Side-chain replacements in a nanobody against a lactoylglutathione lyase family enzyme

The starting design is a 119-residue nanobody that sits against the strands and adjoining loops of its target, a catechol 2,3-dioxygenase-like lactoylglutathione lyase family enzyme. All structures and effects described here come from computed models, not from measurement.

Target sequence: MQLGNFSVSLNVKDIKASKTFYENLGFTVFAGELEQNWLILKNGNSTIGLFQGMFEKNILTFNPGWDDNANTLKNFTDVRDLQKELKSKNIEIQTPADENTTGPASIILQDPDGNPILIDQHV

Starting design: EVQLVESGGGLVQPGRSLTLSCAASGFDFDPYLWGWYRQAPGKQRELVAAIFLDFSNAADSVKGRFTISRDNAKNSIYLQMNSLRPEDTALYYCARFTLDIGAPSWDVWGQGTQVTVSS

Modelled complex:
């Protein structure tokens, strides 16, 4: 089972302060619109999203079919196949993908502590 | 193509309530973040509330008074506005945000619906 590229979407209270903090950790701005309350920061292979006021829980995000620069991978586990395997392990899918489709799709689940996990395929 | 159409604005007295609606066409089940922004004359747009699945948040200035909700069966997003104040007077926009670290953006905006709170 390969989940693809990993990142975390952080709920922040003050995106300007958070930007400064993570820049001091060696992150640089990869993308974003500060006036629209979001930034994407990178340090090597590590990706962090900063989102002010958009959601109340941090979100663990995986992108099947992408590498850490959003380049399409030749070989990856389709999100619908991931869904089937997770169901066979008795893992509840809060928001399932339609298994009668191909291409981009997503699933959403929670870990046992209620932390949201987004598996979002764009290819 | 995704299109967003807001409705439910109007002129109301302070202390009253309004419900704004945002009808989406072309909506998929994709994990989009939905938000309401407002812009008063001469001011910058500000995020009022946002929702992702069952996770929602509201700006401190409206917390406890405004509630965002989503109805996937109707492809609609709502903003319940209670205890309205004159400072809530603004043009209210519904917007969609792609919460994808590889290509995030507020990529679809509605035209807006005017809310005017005055005696």
């Amino acid at each position: 089972m390969q989940l693809g590229n990993f990142s975390v979407s952080l709920n922040v209270k003050d995106i300007k302060a958070s930007k400064t903090f993570y820049e001091n950790l060696g992150f640089t701005v990869f993308a974003g619109e500060l006036e629209q309350n979001w930034l994407i920061l990178k340090n090597g292979n590590s990706t962090i999203g900063l989102f002010q006021g958009m959601f109340e829980k941090n979100i663990l995000t995986f992108n099947p079919g992408w590498d850490d620069n959003a380049n399409t991978l030749k070989n990856f586990t389709d999100v619908r196949d991931l869904q089937k395997e997770l169901k066979s392990k008795n893992i509840e899918i809060q928001t399932p993908a339609d298994e009668n489709t191909t291409g981009p799709a997503s699933i959403i689940l929670q870990d046992p502590d209620g932390n949201p996990i987004l598996i979002d395929q764009h290819v | 193509e995704v299109q967003l159409v807001e409705s439910g604005g109007g002129l109301v007295q302070p202390g009253r309530s309004l419900t704004l609606s945002c009808a989406a066409s072309g909506f998929d089940f994709d994990p989009y973040l939905w938000g309401w922004y407002r812009q008063a004359p001469g001011k910058q747009r500000e995020l009022v509330a946002a929702i992702f699945l069952d996770f929602s948040n509201a700006a401190d200035s409206v917390k406890g008074r405004f509630t965002i909700s989503r109805d996937n069966a109707k492809n609609s997003i709502y903003l319940q506005m209670n205890s309205l104040r004159p400072e809530d007077t603004a043009l209210y926009y519904c917007a969609r945000f792609t919460l994808d670290i590889g290509a995030p953006s507020w990529d679809v905006w509605g035209q807006g619906t005017q809310v005017t709170v005055s005696s």

Numbering is sequential along each chain and follows no antibody scheme. The binder's L33, A50 and W106 gather around the target's M54, while its CDR2 residues F52, L53 and F55 rest on the target's I59, I108 and P116. In CDR3, F97 and L99 meet the target's F51, and the framework residue Y37 hydrogen-bonds to the target backbone at Q36.

The first design makes the replacement D30M in CDR1 and is predicted to bind neither more strongly nor more weakly than the start. The aspartate only grazes the target's S106, and the methionine cannot be placed reliably.

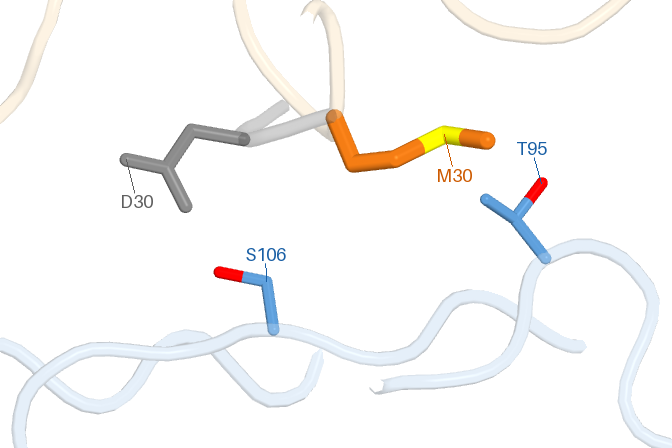
D30M near target T95 and S106, with the old side chain gray, the new one orange and target residues blue. The close-ups each come from a single predicted structure, whose polar contacts are dashed; the description keeps to bonds found in a majority of the models.

With D54S in CDR2, computed binding strength seems level with the start. The aspartate hardly reaches the target's Q94, so there may be little to lose, although the serine's position is uncertain.

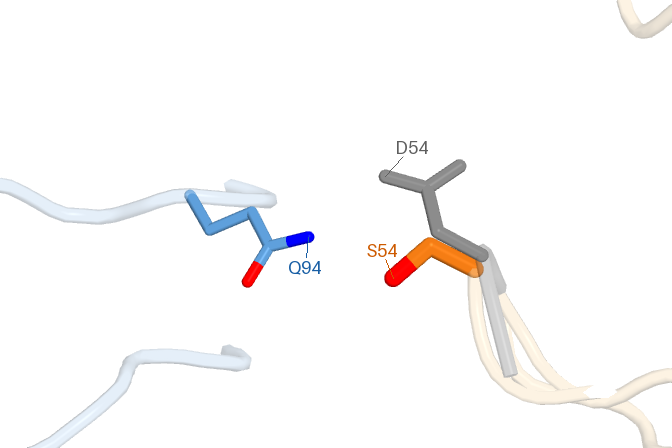
D54S, laid onto the earlier pose, beside target Q94.

I101V in CDR3 leaves predicted binding unchanged. The isoleucine lightly brushes the target's S7 and T47, and the valine, one carbon smaller, yields no dependable pose to interpret.

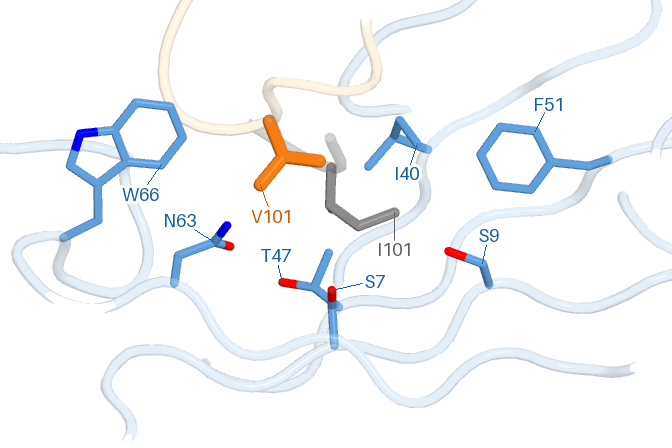
I101V, laid onto the earlier pose, among target S7, I40, T47 and F51.

A design with D100G in CDR3 is expected to perform on par with the start. The aspartate lies against the target's W66 and H122, whereas glycine only skims its W38. Since removing the side chain has no evident cost, the aspartate probably contributes little.

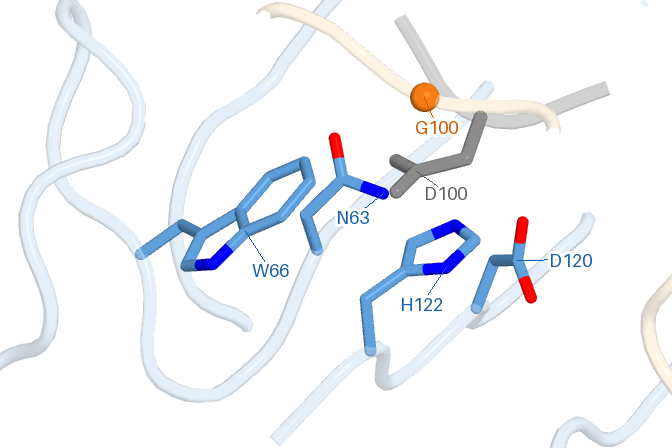
D100G with target N63, W66, D120 and H122.

Built from the start, the CDR1 design P31N is modelled as neither stronger nor weaker. Proline rests on the target's S106, L118 and D120, while asparagine makes only glancing contact with the target's P104 and S106. The binder's L99 and D100 also lose packing, so the contacts do not explain the even result.

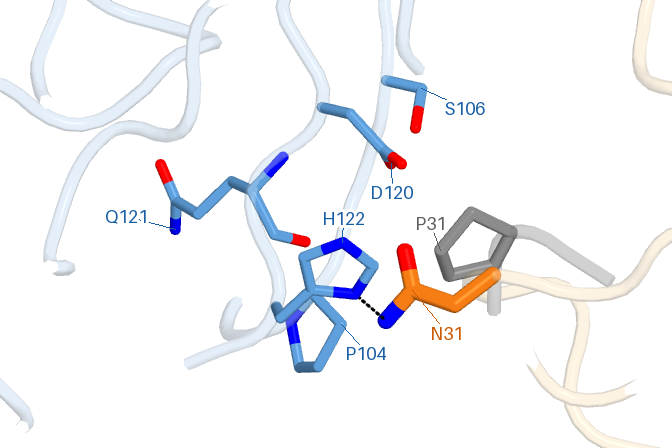
P31N near target P104, S106 and D120, with the old binder laid onto the new pose.

For A50M, L99I, D100Q and W106M together, predicted binding strength seems level with the start. The original residues touch the target's M54, F51, W66, H122 and Q36, but the new pose is too uncertain to show which contacts survive.

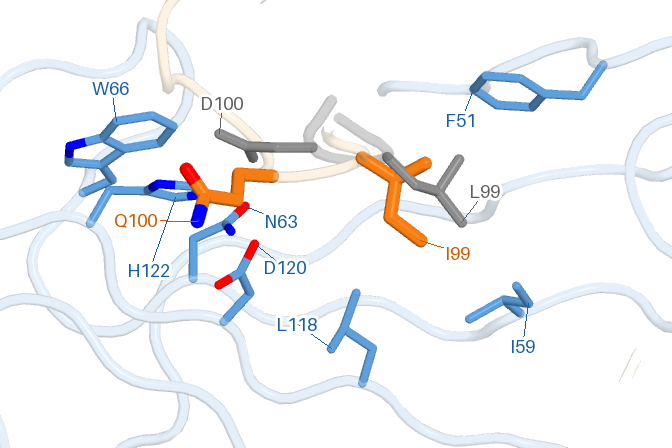
L99I and D100Q, laid onto the earlier pose, near target F51, W66 and H122.

I101F leaves computed binding where it was. The aromatic ring lies against the target's F30, I40 and T47, giving fuller contact than isoleucine does. Elsewhere, the binder's D107 gains a hydrogen bond to the target's Q36 as the binder's W106 loses one, so gains and losses may cancel.

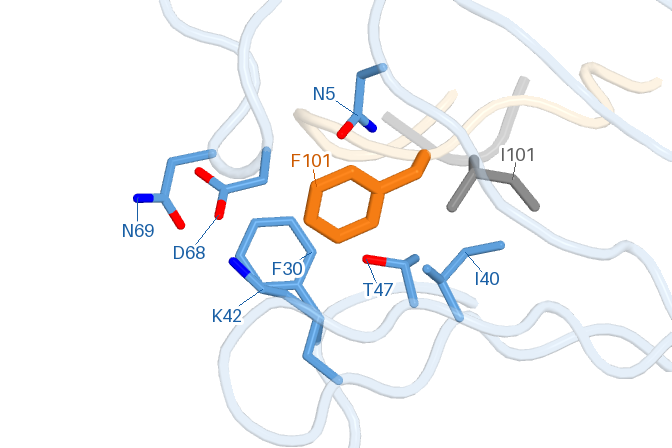
I101F among target F30, I40, K42 and T47.

The P31F design is predicted to perform on par with the start, which remains the best design so far. Whether phenylalanine keeps proline's contacts with the target's S106, L118 and D120 is unclear, because its placement is unreliable.

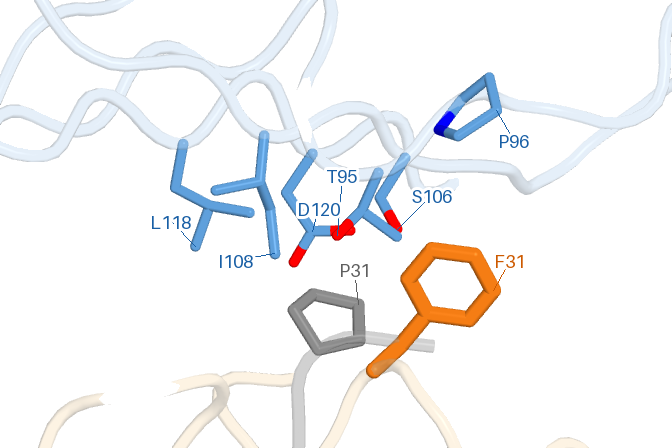
P31F, laid onto the earlier pose, near target S106, L118 and D120.

The next design combines D30I, L53I, D100S and I101L, and is predicted to be a stronger binder than the start. The pose shifts, yet I30 and I53 keep their predecessors' contacts with the target's S106 and I108. The small, neutral S100 hydrogen-bonds to the target's N63 and H122, where aspartate offered only packing. L101 goes beyond isoleucine's faint contacts to lie against the target's F30, T47, W66, D68 and A70. The contacts change most in CDR3, but no replacement can be credited alone. All four are carried forward.

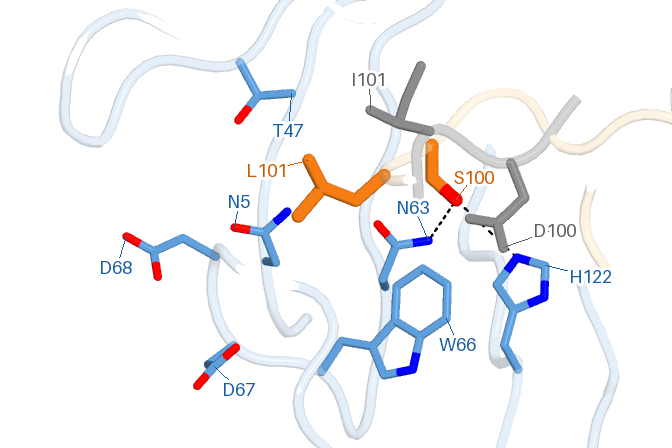
I101L and D100S with target T47, N63, W66, D68 and H122.

With W106D in CDR3, modelled binding strength seems level with the best design so far. In this pose neither tryptophan nor aspartate holds a stable contact with the target, which may explain why so drastic a change in chemistry is tolerated. The tryptophan stays.

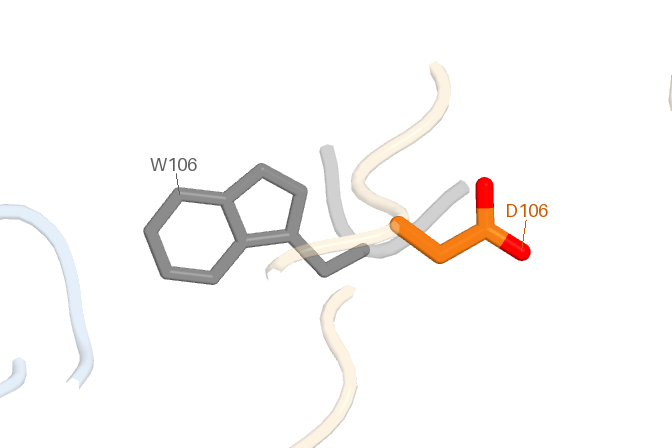
W106D, with the old binder laid onto the new pose and no target residue close enough to draw.

G102L in CDR3 greatly strengthens predicted binding. Glycine scarcely touches the target's F30, A31 and W66, whereas leucine settles against the target's T47 and its loop residues W66, D68, N69 and A70. The likely benefit is that a nonpolar side chain covers a surface glycine cannot reach. The pose also shifts, bringing the binder's L33 onto the target's F55 and the binder's L99 onto the target's I59. This becomes the best design so far.

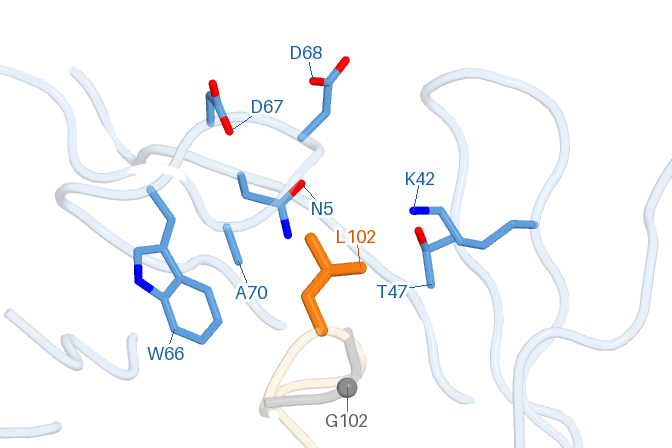
G102L with target T47, W66, D68 and A70.

A design with L33I in CDR1 is expected to perform far worse than the best design so far. Leucine spans the target's hydrophobic F51, M54 and F55, but isoleucine retains only M54. The pose moves, and the binder's Y37 and N57 lose their hydrogen bonds to the target backbone. As the two side chains are isomers, the patch appears sensitive to shape, with branching next to the backbone fitting poorly. Leucine is retained.

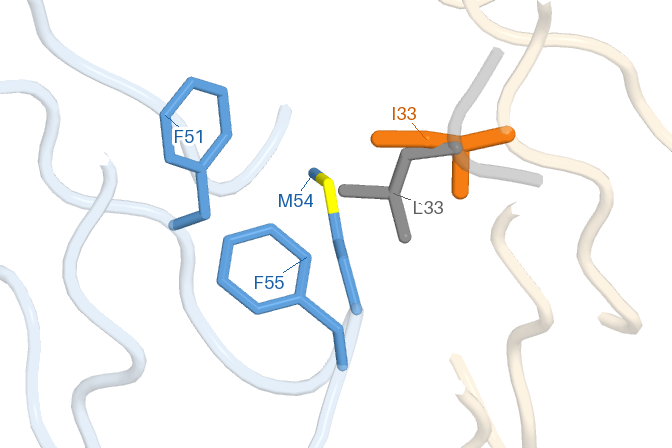
L33I beside target F51, M54 and F55.

Adding A50M, D54N, L102Y and W106R to the best design so far gives a much weaker predicted binder, which is set aside. Beforehand, the binder's A50 sits on the target's M54, L102 covers the target's W66 loop, and W106 has come to rest on the target's F30, A31, W38 and I40. Extra bulk or charge could disturb these sites, but without a trustworthy pose the cause remains open.

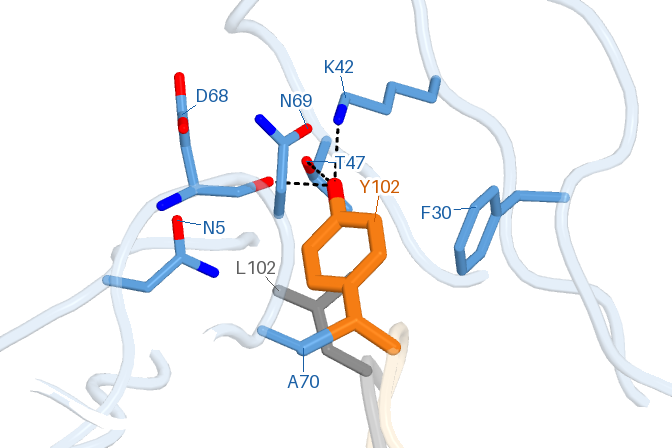
L102Y near target K42, T47, D68, N69 and A70.

For W106L, computed binding strength seems higher than for the best design so far. Of the tryptophan's partners on the target, leucine keeps only W38, while the binder's L102 gains contact with the target's K42. A smaller hydrophobic residue may let CDR3 settle more comfortably, although the contacts alone do not establish this. The replacement is carried forward.

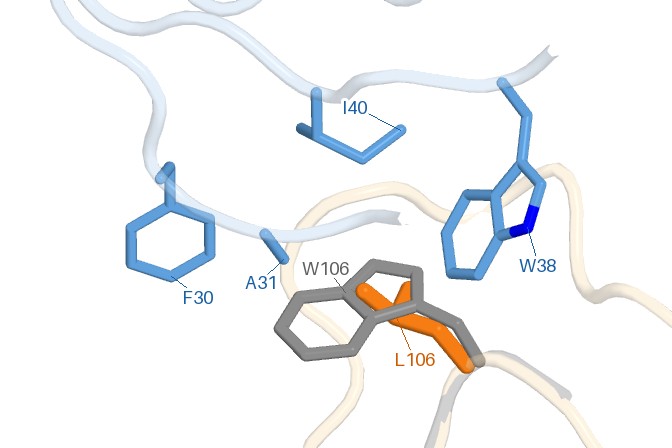
W106L with target F30, A31, W38 and I40.

Together, D28Y, F55V, L99Y and S100R greatly weaken predicted binding and are not kept. In the best design so far, L99 lies on the target's F51 and I59 and makes a backbone hydrogen bond to its T61, while S100 hydrogen-bonds to the target's N63, D120 and H122. Tyrosine and arginine may be too large here, and valine may fall short of the target's P116, which the binder's F55 touches. No reliable pose separates these possibilities.

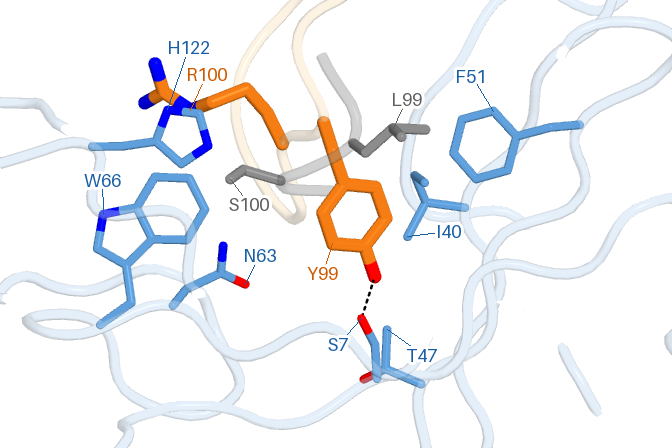
L99Y and S100R among target F51, N63, W66 and H122.

The design with F29I, I30D, L101I and D107E is modelled to perform far worse than the best design so far, and is dropped. Aspartate at binder position 30 loosens the contact with the target's T95. Isoleucine at 101 keeps the target's S7, I40 and T47 but misses I48 and F51, which leucine reaches. Binder position 29 has no steady contact either way, and E107 still meets the target's W38. The hydrogen bond from the binder's L99 to the target's T61 also disappears, so several losses may contribute.

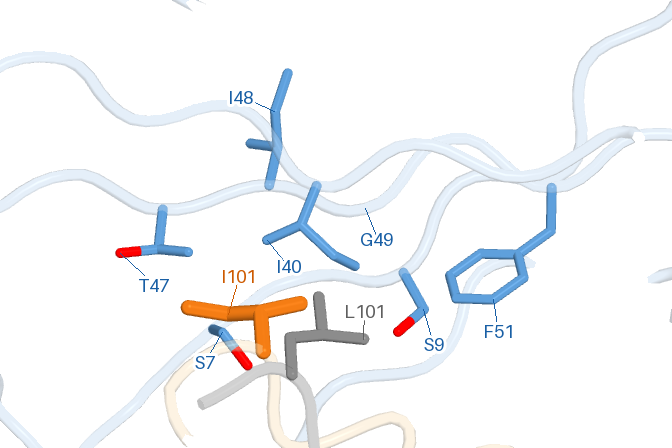
L101I with target S7, I40, T47, I48 and F51.

Made from the best design so far, the CDR3 design D107A is predicted to be by far the weaker binder. Aspartate leans on the target's W38, while alanine makes no lasting contact. Despite some new packing elsewhere in CDR3, the binder's I30 and Y37 lose packing on the target's T95 and Q36, and its L99 loses the backbone hydrogen bond. The aspartate may therefore help position the wider interface, and it stays.

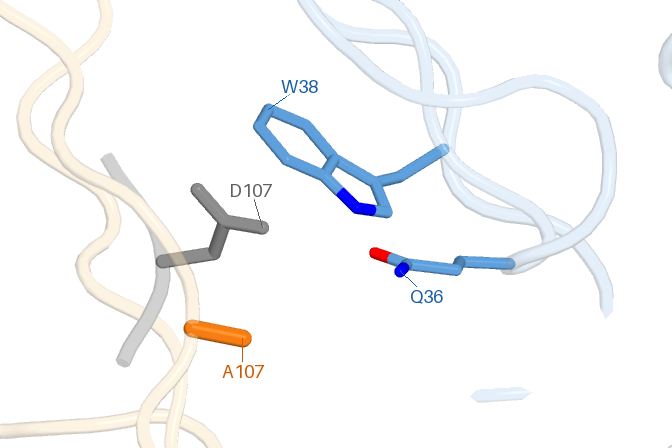
D107A beside target Q36 and W38.

With I53P, L101I, L102G and D107E, predicted binding strength seems far lower than for the best design so far. Glycine gives up leucine's broad contact with the target's K42, T47 and W66 loop. In the shifted pose, the binder's I101 moves toward that loop and away from the target's S7 and F51. P53 adds contact with the target's T95, and E107 trades the target's W38 for a hydrogen bond to its Q36. The decline is consistent with undoing G102L, although the other replacements may share responsibility.

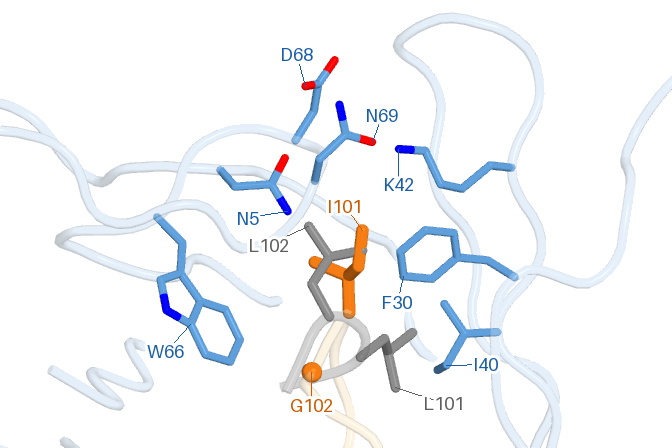
L101I and L102G among target F30, I40, W66, D68 and N69.

The best design overall carries D30I, L53I, D100S, I101L, G102L and W106L. It is predicted to bind far better than the start, and its interface is modelled with confidence.

Final design: EVQLVESGGGLVQPGRSLTLSCAASGFDFIPYLWGWYRQAPGKQRELVAAIFIDFSNAADSVKGRFTISRDNAKNSIYLQMNSLRPEDTALYYCARFTLSLLAPSLDVWGQGTQVTVSS

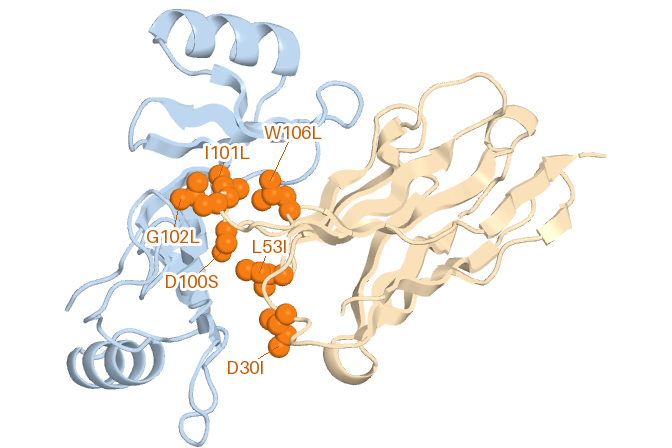
The final complex, with the target pale blue, the binder pale orange and side chains that differ from the start as orange spheres.

Against this target, the predictions favor a CDR3 that surrounds one small polar residue with leucines. The binder's L99 and L101 cover the target's strands around F51, I59 and I40, while S100 hydrogen-bonds to the target's N63, D120 and H122. L102, the clearest single gain, covers the target's T47 and W66 loop. Beside the target's W38, the models prefer leucine to tryptophan at binder position 106 and aspartate to alanine at 107. Outside CDR3, they favor leucine at binder position 33 against the target's F51, M54 and F55, with the binder's Y37 and N57 bonded to the target backbone.

The predictions argue most directly against isoleucine at binder position 33 and alanine at 107. Bulky residues at 99 and 100, isoleucine at 101, and tyrosine or a return to glycine at 102 also look unfavorable, although those losses appear only alongside other replacements.